At the centre of the binding site on the target, a putative helix-turn-helix domain protein, lay a helical glutamate that was contacted by all three CDR loops of the starting nanobody. The structures and outcomes below are model-based predictions, and none was tested experimentally.

Target sequence: MDMNNISPQSKRIRELRIELQLSQEDFAERLKLKRNTISLIENGKRNASNRTLKDICDAWSVSYDWLANGIGNMFCAKDTDKEFAQLIGKLSKTENELERELILKMFKLNKKYLALFNNMLDSLLEIEE

Starting nanobody: QVQLQESGGGLVQPGGSLRLSCAASGSISSFNSMGWYRQDPGKGRELVALIRSGEYPYYAGSVKGRFTISRDNAKNTVYLEMSSLKPEDTAVYYCNAFRWPDDDSYEQFWGQGTQVTVSS

Folding the sequences together gives this model.
């Protein structure tokens, strides 16, 4: 058995830990695992479970696609960026003419007036129906 | 041998702002990542922010939304813009640069640190 043929996923887990400047013990403690479990995973002697991969991603905002498959960036974009992208996708399909017009106007606003508009929206959202 | 030199630390009131700079003696484009760490007396170093070449920055939860890391390859400098500073942010801040020459080895470099003190 060739112990030098460690899987790319195990190497990415080690890369993440080293770049975070965490010992195997500190990394394991954050995940509520034993140090030896992290050592076995990094050495390729144990596969990280899907739960362990998700816990790593949650702990340090790591992209699951990168961690599991090596696709994309190590760290995720902000959660608000995901929510914004989903909203934009939903709005691009809207047939509500008013909603579409508001979006177009928002992108045309001068930057200083965007702040005023946001404050106005905050005030309206605080008002009871 | 790459040397890192921090500047921009100091005393600031709560709610204030500071900009830390980390100038490298060589090209920073050769590093996979650069970052800022901080250390309270008697504790280990805590990662504050990390920026990898061509990737989104990572921020510790305690500083998200208040700190921004950036790099200027032309000036071989990494910055940490700190805003809405709190007494809890008081620490020595260290710049770190990191590269993987191959899959199994790495090199890292540390600055000497710069003191940030947030107090009324």
């Amino acid at each position: 058995m060739d112990m030098n043929n460690i899987s790319p996923q195990s190497k990415r887990i080690r890369e993440l830990r080293i770049e975070l400047q965490l010992s195997q013990e500190d990394f394991a403690e954050r995940l509520k695992l034993k140090r030896n479990t992290i050592s076995l995973i990094e050495n390729g002697k144990r596969n990280a479970s899907n739960r362990t991969l998700k816990d790593i991603c949650d702990a340090w905002s790591v992209s699951y696609d990168w961690l599991a498959n090596g696709i994309g960036n190590m760290f995720c974009a902000k959660d608000t960026d995901k929510e914004f992208a989903q909203l934009i996708g939903k709005l691009s399909k809207t047939e509500n003419e008013l909603e579409r017009e508001l979006i177009l106007k928002m992108f045309k606003l001068n930057k200083k007036y965007l702040a005023l508009f946001n404050n106005m929206l905050d005030s309206l959202l605080e008002i009871e129906e | 041998q790459v040397q890192l030199q921090e500047s921009g630390g100091g005393l600031v009131q709560p709610g204030g702002s500071l900009r830390l700079s980390c100038a490298a003696s060589g090209s920073i484009s050769s590093f996979n990542s650069m970052g800022w760490y901080r250390q309270d007396p008697g504790k280990g170093r805590e990662l504050v922010a990390l920026i990898r070449s061509g990737e989104y920055p990572y921020y510790a939860g305690s500083v998200k939304g208040r700190f921004t890391i950036s790099r200027d390859n032309a000036k071989n400098t990494v910055y940490l813009e700190m805003s809405s500073l709190k007494p809890e942010d008081t620490a020595v801040y260290y710049c770190n640069a990191f590269r993987w020459p191959d899959d199994d080895s790495y090199e890292q470099f540390w600055g000497q640190g710069t003191q940030v003190t947030v107090s009324s």

Residues are numbered sequentially along each chain, without an antibody numbering scheme. The glutamate, target E19, was flanked by E15, I18, L20 and Q21, and the site extended to W60 and a loop running from N73 to A77. Each step mutated the baseline, the best binder found up to that point.

## Step 1: F98L and Y106W

In the binder's CDR3, F98 lay against target I18 and E19, and Y106 against I18. Together, F98L and Y106W strengthened predicted binding and formed the new baseline. L98 only grazed target I18, E19 and Q21, W106 reached R14 as well as I18, and binder N96 gained a hydrogen bond to Q21. The broader indole may have covered the helix better, although neither mutation was tried alone.

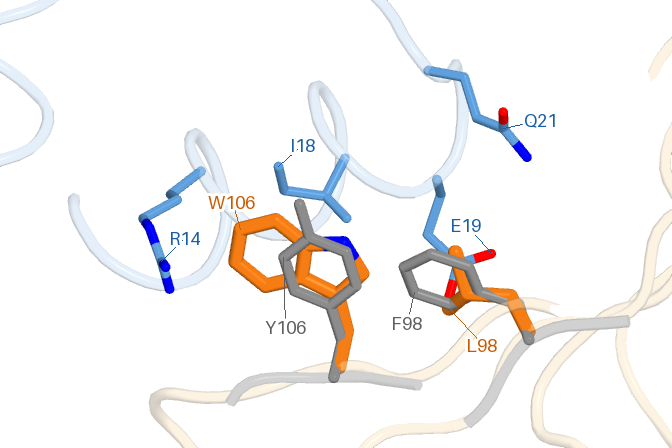
F98L and Y106W near target R14, I18, E19 and Q21, with old side chains gray, new ones orange and target residues blue. Dashes in these pictures mark polar contacts in a single prediction; a bond that most other predictions lack is treated as absent in the text.

## Step 2: Y58L

Binder Y58, in CDR2, rested on target W60 and F75. Once Y58L was introduced, the modelled interaction weakened sharply, and the baseline was kept. The variant could not be placed reliably on the target. Leucine is hydrophobic but lacks the flat ring that probably suited these aromatic neighbours.

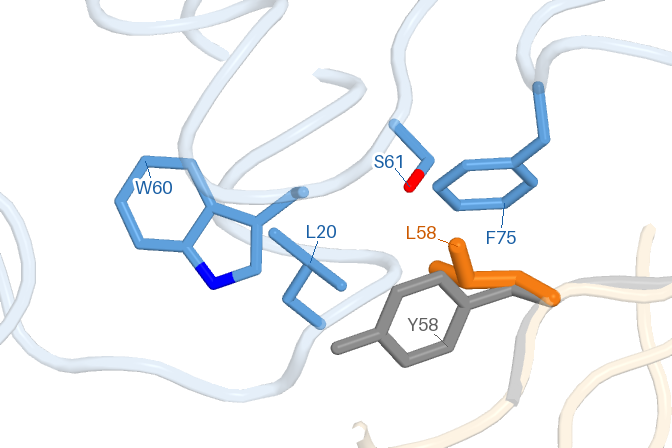
Y58L overlaid on the earlier pose, near target L20, W60, S61 and F75.

## Step 3: R52H

Binder R52, also in CDR2, formed salt bridges with target E15 and E19 and lay along M74 and F75. R52H seemed to hurt predicted binding severely and was discarded. No dependable binding mode emerged, plausibly because histidine is shorter and mostly uncharged, a poor partner for the glutamates.

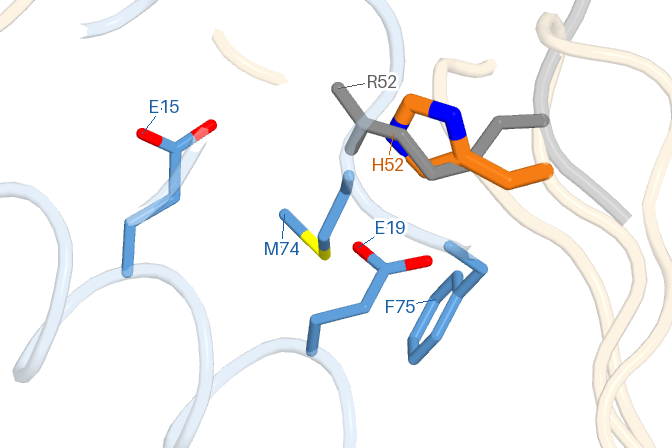
R52H near target E15, E19, M74 and F75.

## Step 4: R52A and Q108H

R52A replaced the same salt-bridging arginine, while Q108H replaced a CDR3 glutamine hydrogen-bonded to target Q21. The binder carrying both was expected to bind far worse and was dropped. Its position on the target was uncertain. Losing the arginine's charge and reach could explain this, leaving the effect of Q108H unknown.

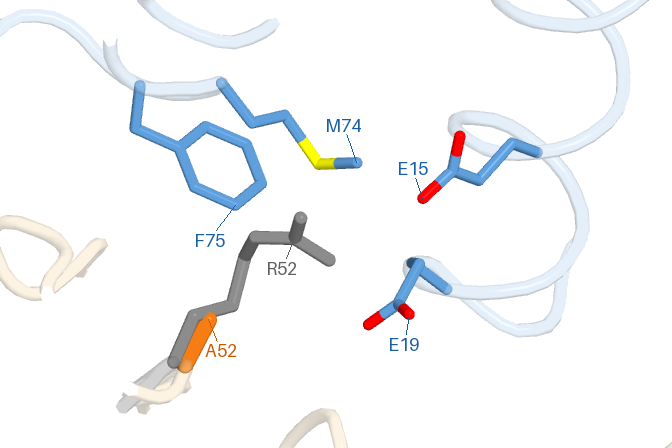
R52A overlaid on the earlier pose, near target E15, E19, M74 and F75.

## Step 5: E55Q and Q108S

Binder E55, in CDR2, touched target N73 and hydrogen-bonded to the M74 backbone, while binder Q108 bonded to target Q21. In the modelled complex, the E55Q/Q108S variant bound more favorably than the baseline and replaced it. Both new residues kept these contacts, and binder Y56 now touched target N73. Removing a negative charge near an acidic site may have helped, but the largely unchanged contacts did not single out either mutation.

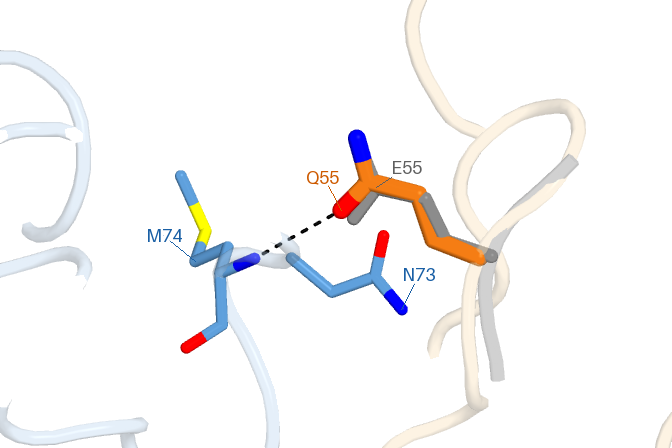
E55Q near target N73 and M74.

## Step 6: Y58K and S108G

Binder Y58 sat against target W60 and F75, and binder S108 hydrogen-bonded to target Q21. Y58K with S108G greatly weakened predicted binding, so neither was retained. The model found no convincing arrangement for the complex. Lysine removed the ring, as leucine had, and glycine removed a bonding hydroxyl, so either could have contributed.

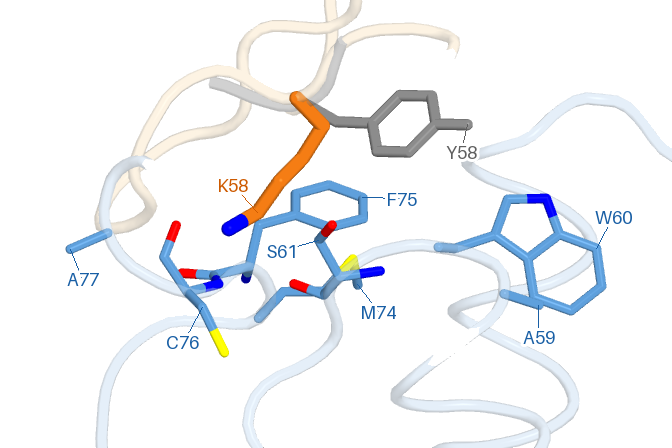
Y58K overlaid on the earlier pose, near target W60, S61 and F75.

## Step 7: S33T and L50H

Binder S33, in CDR1, hydrogen-bonded to target E19, and L50, in CDR2, contacted E19 and F75. With S33T and L50H in place, the computed interaction weakened drastically, and the baseline stood. No trustworthy pose was obtained. An added methyl group might have crowded the glutamate, or the polar imidazole might have fitted poorly beside it.

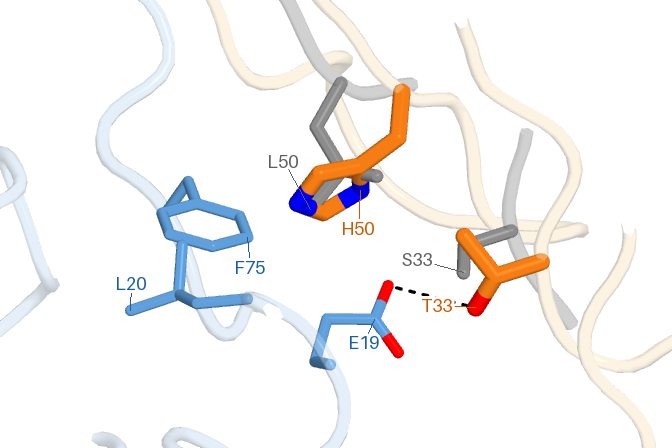
S33T and L50H near target E19, L20 and F75.

## Step 8: Y56V and P57Y

In CDR2, Y56 lay across target N73, C76 and A77, while P57 only brushed F75 and C76. Y56V with P57Y appeared to do great harm to predicted binding, and both were set aside. The binder's placement became uncertain. Valine offers less surface to the target loop, and losing proline may have loosened CDR2, but these effects were not separated.

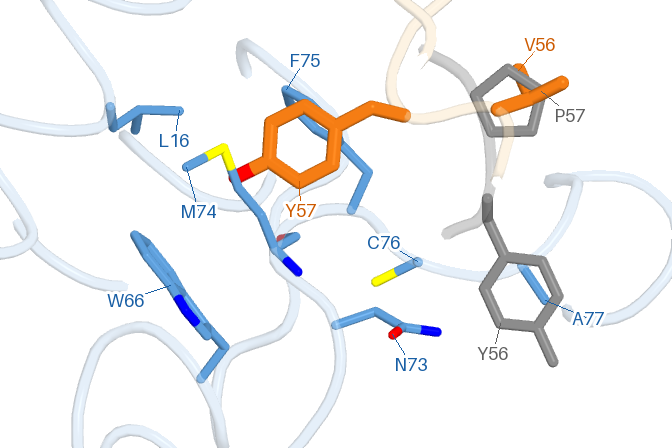
Y56V and P57Y overlaid on the earlier pose, near target N73, F75, C76 and A77.

## Step 9: L50H and W106Y

Binder L50 touched target E19 and F75, and binder W106 touched target I18. With L50H and W106Y, the nanobody was expected to bind about equally well, and the baseline was unchanged. The pose shifted, with H50 hydrogen-bonding to the target E19 backbone and contacting E19, L20 and F75, while Y106 stayed on I18. Binder Y56 lost target N73 and C76, and binder Y58 lost F75, so gains and losses may have cancelled. Histidine could thus be accommodated here, which cast suspicion on S33T in step 7 without isolating it.

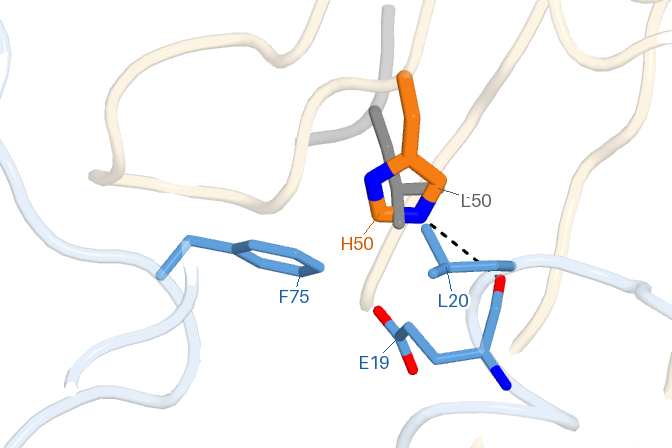
L50H near target E19, L20 and F75.

## Step 10: R52Y

Binder R52 still paired with target E15 and E19 and rested on M74 and F75. In the model, the R52Y variant bound far less favorably than the baseline and was rejected. It had no well-defined pose. Since a large neutral ring fared as poorly as histidine and alanine, this position probably needed a long, positively charged side chain.

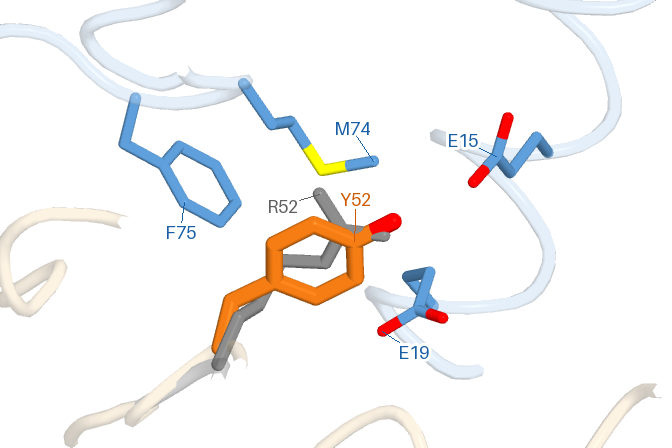
R52Y near target E15, E19, M74 and F75.

## Step 11: Y56W and S105T

Binder Y56 covered target N73, C76 and A77, whereas S105, in CDR3, made no persistent target contact. Y56W with S105T strengthened predicted binding, and both entered the baseline. W56 kept the tyrosine's contacts and added a backbone hydrogen bond to target N73, and binder D104 gained one to target R14. T105 made no lasting contact either. The larger ring seemed the likelier contributor, though threonine could have acted by reshaping CDR3.

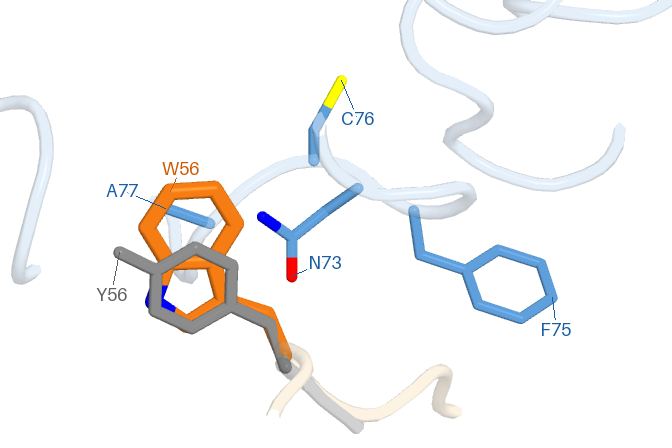
Y56W near target N73, F75, C76 and A77.

## Step 12: L98V

Binder L98 had by now settled against target I18 and E19. Once L98V was introduced, the modelled interaction strengthened, and the variant became the baseline. V98 contacted target Q21 instead. Meanwhile binder S33 lost its hydrogen bond to target E19, L50 its contact with E19, and D104 its bond to R14. These contacts did not explain the gain, although a smaller side chain may have let the binder seat more comfortably.

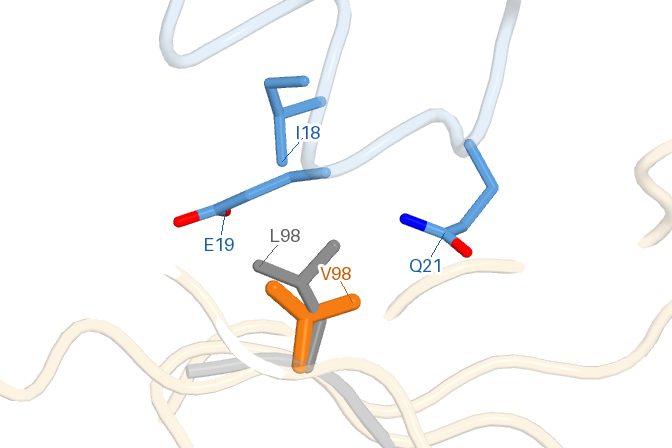
L98V near target I18, E19 and Q21, with the old binder overlaid on the new pose.

## Step 13: L50F and Y58F

Binder L50 touched target F75, and binder Y58 touched target W60 and F75. L50F with Y58F seemed to hurt predicted binding and was not adopted. F50 reached target E19, L20 and F75, while F58 kept only W60. Binder S33 regained its bond to target E19, and Q55 switched its bond from the M74 backbone to that of F75. Binder R52 gained contact with target F75 but lost its E15 salt bridge, and W56 no longer rested on N73. The added bulk at position 50 may have displaced CDR2, though a role for the missing hydroxyl could not be excluded.

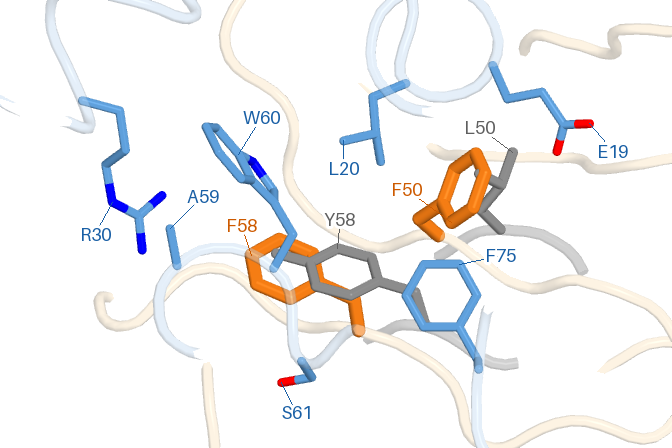
L50F and Y58F near target E19, L20, W60 and F75.

## Step 14: L50F and W56M

Binder L50 lay against target F75, while W56 rested on target N73 and A77 and made a backbone hydrogen bond to N73. With L50F and W56M, the binder was expected to bind much worse, and the baseline was kept. No reliable complex emerged. Because L50F had allowed a defined pose in step 13, exchanging a broad ring for flexible methionine was the more suspect change.

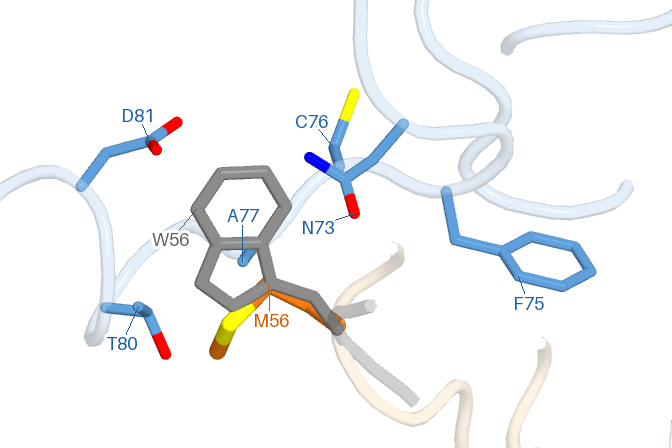
W56M overlaid on the earlier pose, near target N73, F75, C76 and A77.

## Step 15: Y58F and V98L

Binder Y58 contacted target W60 and F75, and binder V98 contacted target Q21. In the modelled complex, the Y58F/V98L variant bound less favorably than the baseline and was not kept. F58 retained both aromatic partners, L98 returned to target I18 and E19, and the bonds from binder S33 to target E19 and binder D104 to target R14 reappeared. Undoing step 12 could account for the decline, so the value of the tyrosine hydroxyl remained unresolved.

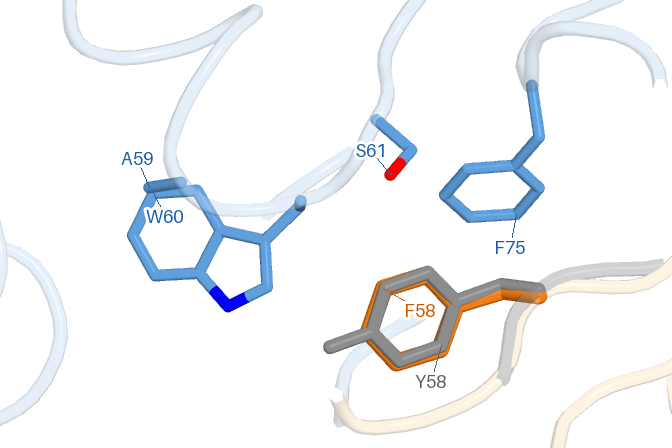
Y58F near target A59, W60, S61 and F75.

## The resulting design

The best design came from step 12 and carried E55Q, Y56W, F98V, S105T, Y106W and Q108S. It was predicted to bind far better than the starting nanobody, with moderate confidence in the modelled interface.

Final sequence: QVQLQESGGGLVQPGGSLRLSCAASGSISSFNSMGWYRQDPGKGRELVALIRSGQWPYYAGSVKGRFTISRDNAKNTVYLEMSSLKPEDTAVYYCNAVRWPDDDTWESFWGQGTQVTVSS

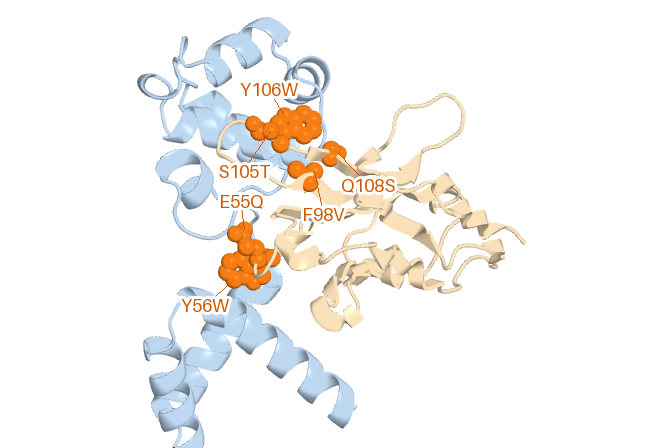
The final complex, with the target pale blue, the binder pale orange and the mutated side chains as orange spheres.

## What the target favored

The predictions most clearly favored arginine at binder position 52, bridging target E15 and E19. They also favored aromatic rings in CDR2, with tyrosine at 58 against target W60 and F75 and tryptophan at 56 along the N73–A77 loop. At binder position 98, valine beside target Q21 was preferred to leucine, despite the loss of hydrogen bonds elsewhere.

Neutral polar residues at binder positions 55 and 108 suited the target M74 backbone and Q21, and tryptophan at 106 suited I18, although each arrived with another mutation. Binder W100, never varied, covered target E15 and I18 and hydrogen-bonded to E19.

The predictions argued against replacing binder R52 or removing the ring at position 58. Less firmly, since the evidence came from paired mutations, they disfavored non-aromatic residues at 56, phenylalanine at 50 and threonine at 33.